The target is an anti-anti-sigma factor from Gammaproteobacteria.

Target sequence: MSTSNAQYAVHDGSYVIKLSGNVRMTLCAELDSFVETMLGDAEFSGVLLDLTHATAVDSTTLGLFAKIALGCAEKGQEKPLMACSAEDVLLMVKSMGLGRHFVIIGAMPDGDERFDASDLRNLPQIDSSQQEVCRRVLEAHQILIKLDENNQHVFRDVVALLEKEQQMGKGLS

Starting minibinder sequence: DDDDDDDDDEEEEKRANRLQGIIDKLEESLSFAEIQDIIEEEISKLSGKFSRLQLIDIYIQLIDFLIRNNPGFLREKLNR

The two are predicted to dock like this:
Amino acid sequence: MSTSNAQYAVHDGSYVIKLSGNVRMTLCAELDSFVETMLGDAEFSGVLLDLTHATAVDSTTLGLFAKIALGCAEKGQEKPLMACSAEDVLLMVKSMGLGRHFVIIGAMPDGDERFDASDLRNLPQIDSSQQEVCRRVLEAHQILIKLDENNQHVFRDVVALLEKEQQMGKGLS
Amino acid sequence: DDDDDDDDDEEEEKRANRLQGIIDKLEESLSFAEIQDIIEEEISKLSGKFSRLQLIDIYIQLIDFLIRNNPGFLREKLNR
């Protein structure tokens, strides 16, 4: 039961990203790469995060949510939507200050809504070195800190440790 | 014999026990400075035993545990 999955659909620039299971840094490379592609899409007009099948999210994943929210704000778009009802997942999202950066709804919208999830596909897989995954994880936490100043005290010391580990190991194979 | 796979299960149990031990120390912490000290000490002890990615995963699981089990505690520390 440690499996997780990430899927997407897009129609006329409106994205749905569905996360299932215990979503951790193990999906970080695929999710971060996809978020970069989505935010670079000239037709990008909005995104809904479907967490209705997520059982847990970690702080790396929350940092990627923060990246989505900041990307939407930079483009002058409305707040992204988040479909989530699981108490443990909502606690993580709200504890890190993401609640004000998303419109949180209890279930996926019905019918012919702006966000159509009828044809979900798995995110493209990518091959990433351990060093590349470490870089993405560190960046996700740095973004989380930038999103909300209250996150500084929670993650500043952990980020400093990760930066030290990454710098000490960058020149080593 | 059929015991060749027992080493893998035993190593995973040892890693889980180490993670739980670190979690127990973090639960007793009174401040973020103590949290940082515990994490640095434990990562130093583990740096030759786990890959860099495994160490980062351990960091994240420790922080996630604190958030899930002590949400008021983290909010208090943010207000200082």
């Amino acid at each position: 039961m440690s499996t997780s999955n990430a899927q997407y659909a897009v129609h006329d620039g409106s994205y749905v990203i569905k996360l299932s299971g215990n979503v951790r840094m193990t999906l970080c490379a695929e999710l971060d790469s996809f978020v970069e592609t989505m935010l670079g899409d000239a037709e990008f007009s909005g995104v809904l995060l479907d967490l209705t099948h997520a059982t847990a999210v970690d702080s790396t994943t929350l940092g990627l949510f923060a990246k989505i929210a900041l990307g939407c704000a930079e483009k002058g778009q409305e707040k992204p939507l988040m479909a989530c009802s699981a108490e443990d997942v909502l606690l993580m999202v709200k504890s890190m200050g993401l609640g004000r950066h998303f419109v949180i709804i209890g279930a996926m919208p019905d019918g012919d809504e702006r966000f159509d999830a009828s044809d979900l596909r798995n995110l493209p897989q990518i091959d990433s070195s351990q060093q590349e995954v470490c870089r993405r994880v560190l960046e996700a936490h740095q973004i989380l800190i930038k999103l909300d100043e209250n996150n500084q005290h929670v993650f500043r010391d952990v980020v400093a440790l990760l930066e030290k580990e990454q710098q000490m190991g960058k020149g080593l194979s | 014999d059929d015991d060749d796979d027992d080493d893998d299960d035993e190593e995973e149990e040892k890693r889980a026990n180490r993670l739980q031990g670190i979690i127990d120390k973090l639960e007793e912490s009174l401040s973020f400075a103590e949290i940082q000290d515990i994490i640095e000490e434990e990562i130093s002890k583990l740096s030759g035993k786990f890959s860099r990615l495994q160490l980062i995963d351990i960091y994240i699981q420790l922080i996630d545990f604190l958030i899930r089990n002590n949400p008021g505690f983290l909010r208090e520390k943010l207000n200082r």

All structures and effects on binding described here are computed, not measured.

## Round 1

Together, Ile43Val and Asp64His are predicted to leave binding essentially unchanged. Binder position 43, in helix 2, has no lasting contact either way. In helix 3, His64 keeps the aspartate's contact with target Met92, adds Asp58 and Ser59, and hydrogen-bonds to the Ser59 backbone, while binder Pro71 loses target Leu91. The starting sequence remains the working design.

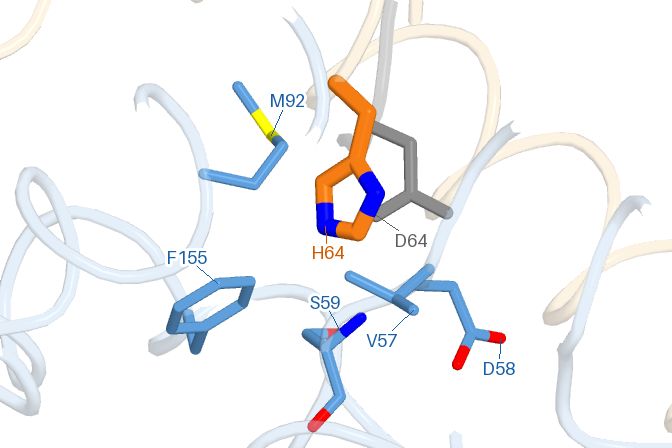
Asp64His near target Asp58, Ser59 and Met92, with the old side chain in gray, the new one in orange and target residues in blue. Here and below, any dashes link polar atoms that lie close in one sampled model; a bond that most other predictions lack is treated as absent in the text.

## Round 2

The pair Ile43Phe and Leu53Ala is predicted to diminish binding, and is dropped. Leu53, in helix 3, rests against target Met25, Gln130 and Val133, a surface alanine is probably too short to cover. The variant cannot be placed reliably, and Phe43 may share the blame.

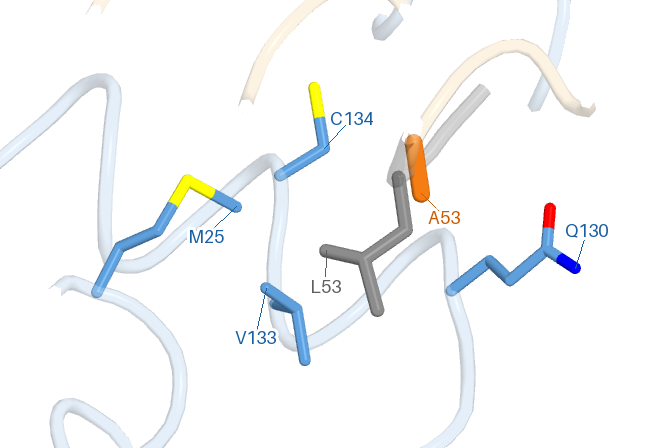
Leu53Ala beside target Met25, Gln130 and Val133.

## Round 3

With Gly48Asn and Phe65Trp, the binder is predicted to bind more tightly, and both enter the working design. Neither position, in helices 2 and 3 respectively, holds a contact with the target before or after. Binder Phe32 and Pro71 even lose theirs, with target His153 and Leu91. The contacts do not explain the gain, though an effect on the binder's own fold is possible.

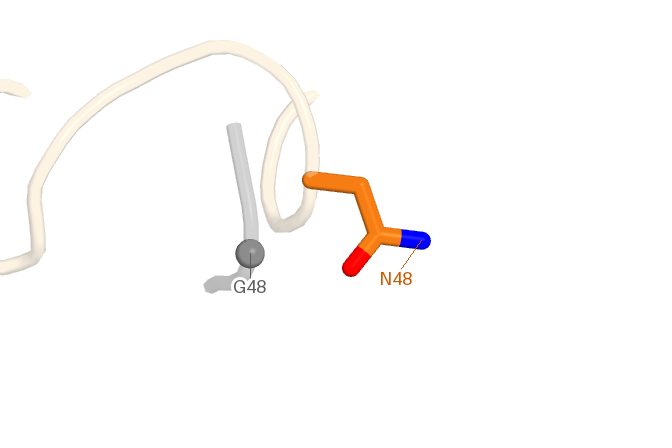
Gly48Asn, with no target residue close enough to draw.

## Round 4

Ile60Lys is predicted to destabilize the complex severely and is discarded. Ile60 sits midway along helix 3, against target Asp58, His141 and Val158. Lysine might seem a good partner for Asp58, but no dependable binding mode emerges. Most likely, burying a charge in place of a branched hydrocarbon costs too much.

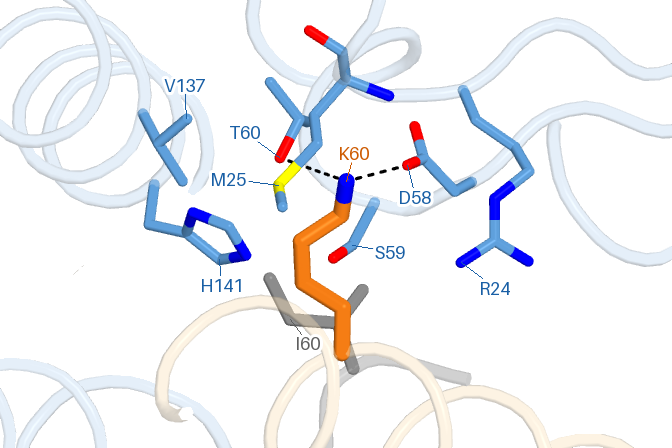
Ile60Lys near target Arg24, Asp58 and His141.

## Round 5

Combining Leu53Asn with Ile56Ser is predicted to diminish binding sharply, so neither is kept. These neighbors on one face of helix 3 cover target Met25, Gln130 and Val133 (Leu53) and Leu162 (Ile56). The new arrangement is uncertain, but two polar side chains presumably make poor partners for this largely nonpolar patch.

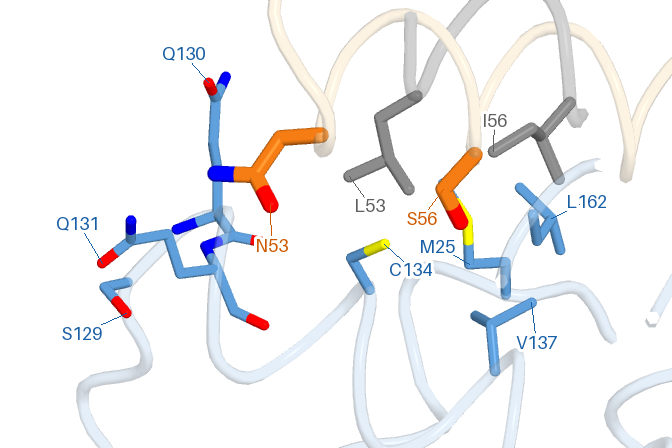
Leu53Asn and Ile56Ser facing target Met25, Gln130 and Leu162.

## Round 6

The Tyr59Phe variant is predicted to bind more weakly and is set aside. Tyr59, in helix 3, lies against target Val158 and Leu161. Removing only its hydroxyl leaves the binder without a clear placement. That suggests the hydroxyl matters, although no hydrogen bond to the target accounts for it.

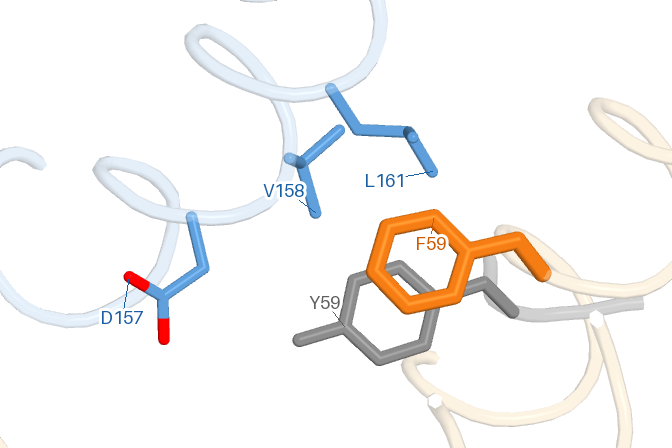
Tyr59Phe beside target Asp157, Val158 and Leu161.

## Round 7

Arg52Glu and Arg68Trp, at opposite ends of helix 3, are jointly predicted to destabilize the complex and are not retained. Arg52 forms a salt bridge with target Glu165, despite nearby Lys164, and Arg68 leans on target Met92. Glutamate would turn that bridge into repulsion, and tryptophan may be too bulky. With the variant's position unresolved, either could be responsible.

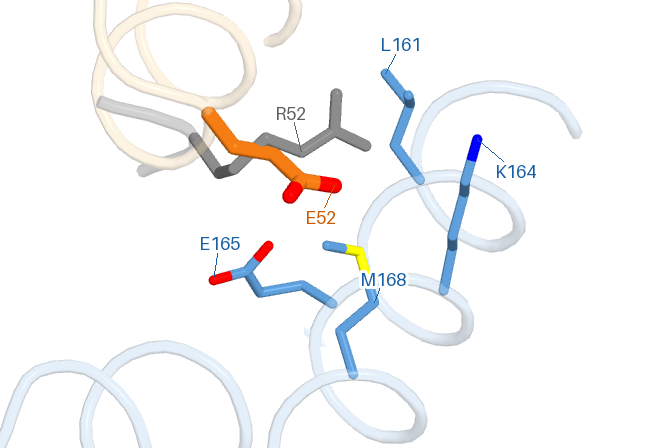
Arg52Glu, laid onto the earlier design's pose, near target Lys164 and Glu165.

## Round 8

Asp64Pro is predicted to diminish binding, and the aspartate stays. In the working design, Asp64 touches target Asp58 and Met92 and hydrogen-bonds to the Ser59 backbone. Proline's side chain cannot make that bond and may also distort helix 3. No trustworthy complex is obtained.

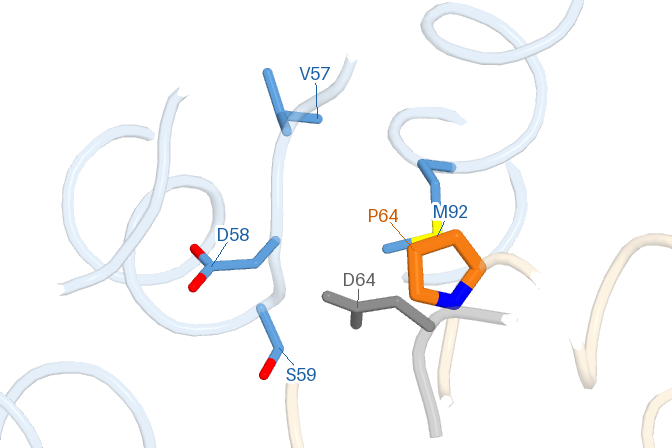
Asp64Pro near target Asp58, Ser59 and Met92.

## Round 9

Carrying Leu53Pro, the binder is predicted to bind more weakly, so leucine remains. This replacement tests position 53 alone. The binding mode becomes ill-defined, plausibly because proline both strains the helix and lacks leucine's reach toward target Met25, Gln130 and Val133.

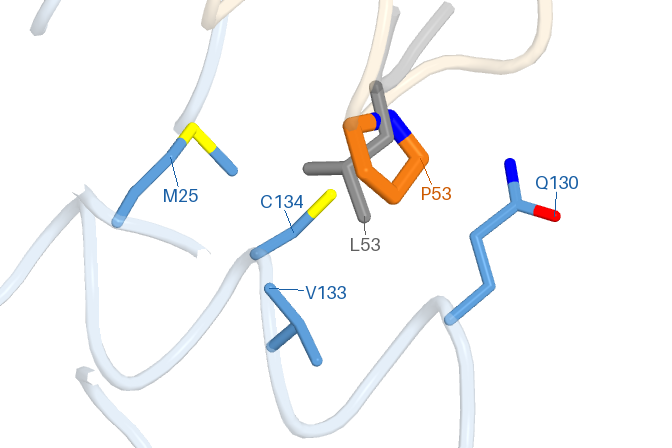
Leu53Pro beside target Met25, Gln130 and Val133.

## Round 10

Leu53Phe with Asp57Glu is predicted to destabilize the complex, and both are dropped. Like Leu53, binder Asp57 touches target Met25, and it also forms a salt bridge with Arg24. The replacements preserve chemical character but add size, and the variant finds no convincing fit. This region may have little spare room, though the two effects cannot be separated.

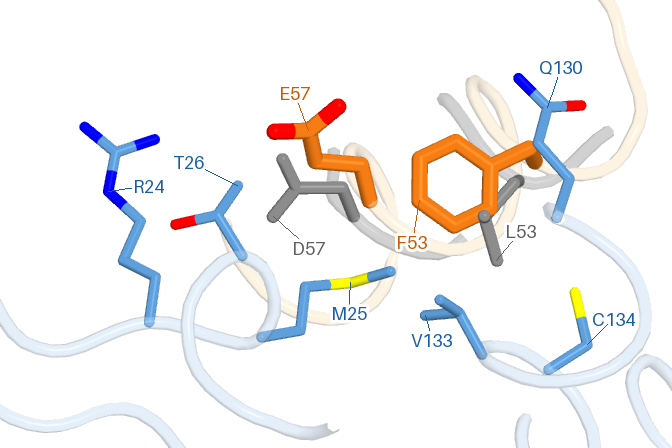
Leu53Phe and Asp57Glu near target Arg24, Met25 and Val133.

## Round 11

Introducing Ile63Pro and Asp64Leu is predicted to diminish binding drastically, and the working design stands. Ile63 contacts target Phe155, while Asp64 bonds to the backbone of target Ser59. The new contacts cannot be established, but a mid-helix proline could disrupt the binding face, and leucine offers no polar group.

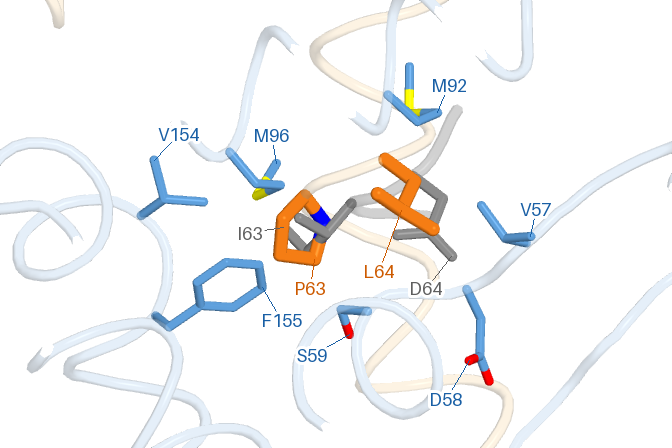
Ile63Pro and Asp64Leu near target Ser59, Met92 and Phe155.

## Round 12

The variant with Asp57Gln and Asp64Leu is predicted to bind far more weakly and is abandoned. Both binder aspartates lie near target Asp58, so removing their charges might have eased repulsion. However, glutamine cannot form the salt bridge with target Arg24, and leucine cannot supply the hydrogen bond to Ser59. These losses probably dominate, although the variant's geometry is uncertain.

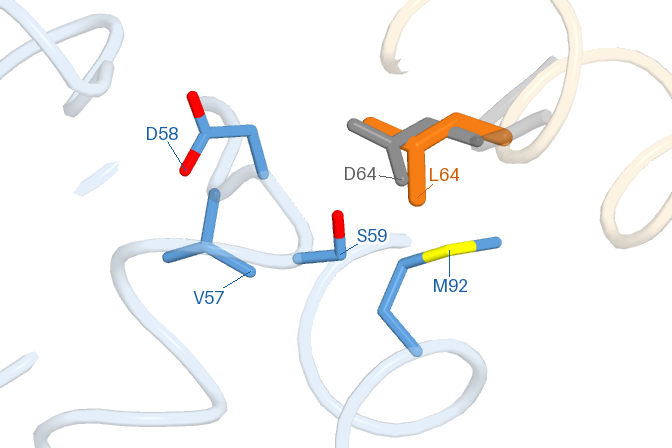
Asp64Leu beside target Asp58, Ser59 and Met92.

## Round 13

Asp64Ser is predicted to have no appreciable effect on binding and is not adopted. Serine loses the contact with target Met92 and the repulsion from Asp58, but still touches Asp58 and bonds to the Ser59 backbone. Aspartate, histidine and serine all make this bond, suggesting that it matters more than charge here.

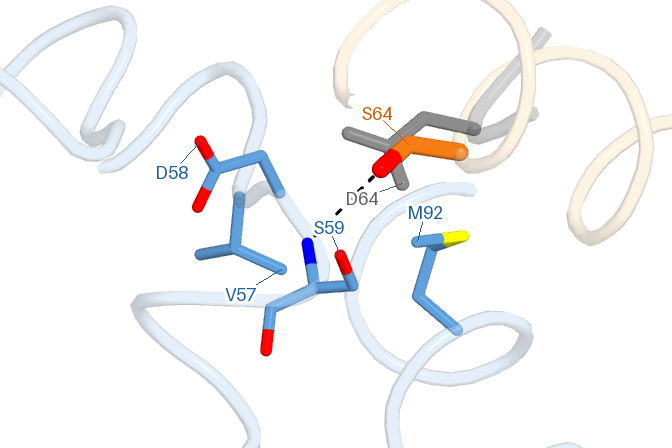
Asp64Ser near target Asp58, Ser59 and Met92.

## Round 14

Phe32Tyr and Arg68Leu together are predicted to boost binding greatly, and both join the working design. In helix 2, where Phe32 had no persistent contact, Tyr32 hydrogen-bonds to target Asp157. Leu68 keeps the arginine's contact with target Met92 and adds Leu91, a natural match of nonpolar side chains. Binder contacts also shift at Arg52, Leu53 and Asp64, and neither replacement can take sole credit.

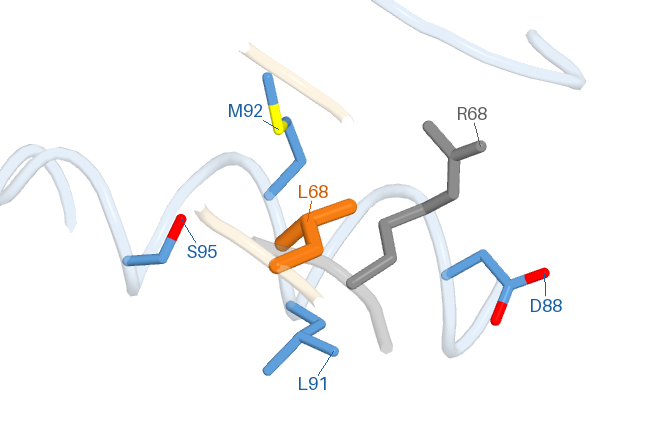
Arg68Leu beside target Leu91 and Met92.

## Round 15

Asp9Phe paired with Tyr32Asn is predicted to diminish binding, and neither is carried forward. Asp9, in helix 1, only grazes target Met1 and Ser2, and phenylalanine gains no foothold there. Asn32 loses the hydrogen bond to target Asp157, probably for lack of reach. That may contribute, but binder Arg52, Leu53 and Ile56 change contacts too.

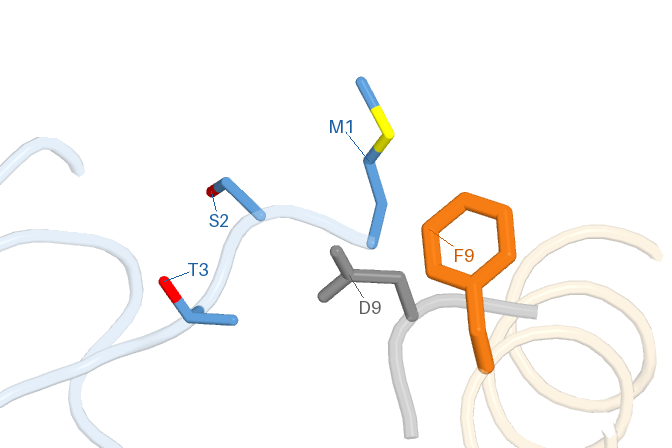
Asp9Phe near target Met1, Ser2 and Thr3.

## Round 16

Ala33Asp is predicted to stabilize the complex and becomes part of the working design. Neither residue at this helix 2 position stays in contact with the target, so the effect appears indirect. Binder Arg80 gains a backbone hydrogen bond with target Arg156, while Arg52 loses target Gln130 and Leu78 loses His153. The bond from Tyr32 to target Asp157 also disappears, so it seems dispensable.

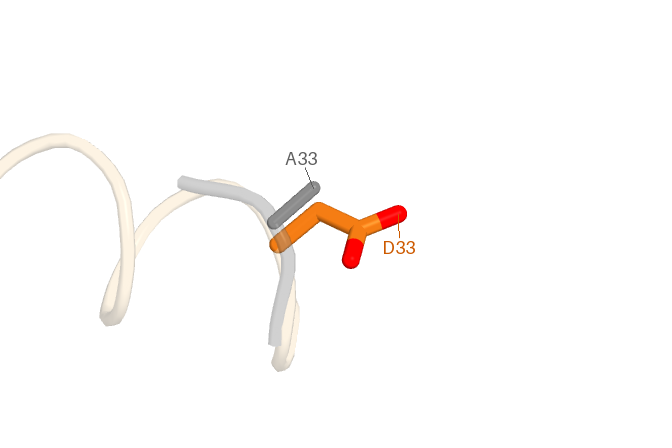
Ala33Asp, with no target residue near enough to show.

## Round 17

With Ser29Ala and Tyr59Met, the binder is predicted to bind much more weakly, and both are discarded. Loop position 29 has no regular target contact either way. Met59 touches target Val158 and Leu161 just as tyrosine does, while binder Ile56 trades target Met25 and Glu165 for Leu161, and Ile63 loses Val158. As in round 6, nonpolar contact alone seems not to substitute for tyrosine, although Ser29Ala may contribute.

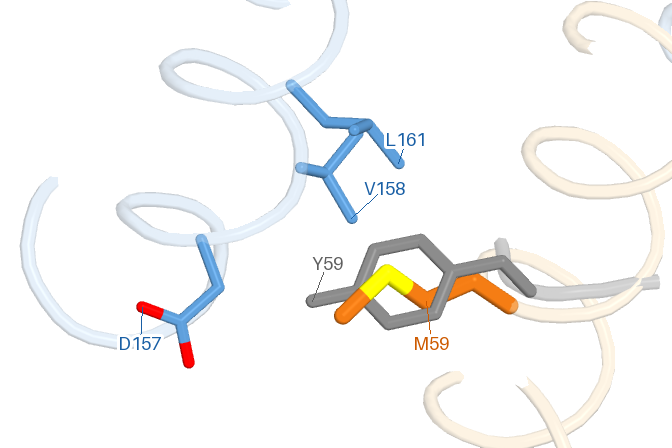
Tyr59Met beside target Asp157, Val158 and Leu161.

## The overall best design

The best design comes from round 16 and carries Phe32Tyr, Ala33Asp, Gly48Asn, Phe65Trp and Arg68Leu. It is predicted to bind far more tightly than the starting sequence, with a confidently modelled interface.

Final sequence: DDDDDDDDDEEEEKRANRLQGIIDKLEESLSYDEIQDIIEEEISKLSNKFSRLQLIDIYIQLIDWLILNNPGFLREKLNR

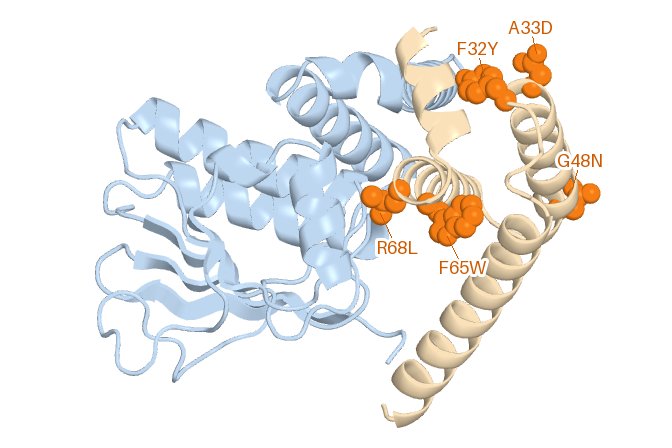
The whole final complex, with the target in pale blue, the binder in pale orange and side chains that differ from the start as orange spheres.

## What this target wants

The predictions favor an intact helix 3 with a nonpolar face. Binder Leu53 and Ile56 cover target Met25, Val133 and Leu162, and Ile60 meets His141 and Val158. Position 59 does best as tyrosine, against target Val158 and Leu161. Further along, binder Ile63 contacts target Val158, Ile67 meets Met96, Val154 and Phe155, and Leu68 covers Leu91 and Met92.

Around that face, the models favor acidic Asp57 opposite target Arg24, basic Arg52 opposite Glu165, and a side chain at binder position 64 that can hydrogen-bond to the backbone of target Ser59. Binder Glu12 and Lys77 add salt bridges to target Arg24 and Asp157, though neither was varied. Tyr32, Asp33, Asn48 and Trp65 accompany predicted gains without holding final target contacts.

The predictions argue against prolines in helix 3, lysine at position 60 and giving up Tyr59. On the less certain evidence of paired replacements, they also disfavor smaller, bulkier or polar residues at 53, serine at 56, changing Asp57, glutamate at 52, leucine at 64 and tryptophan at 68.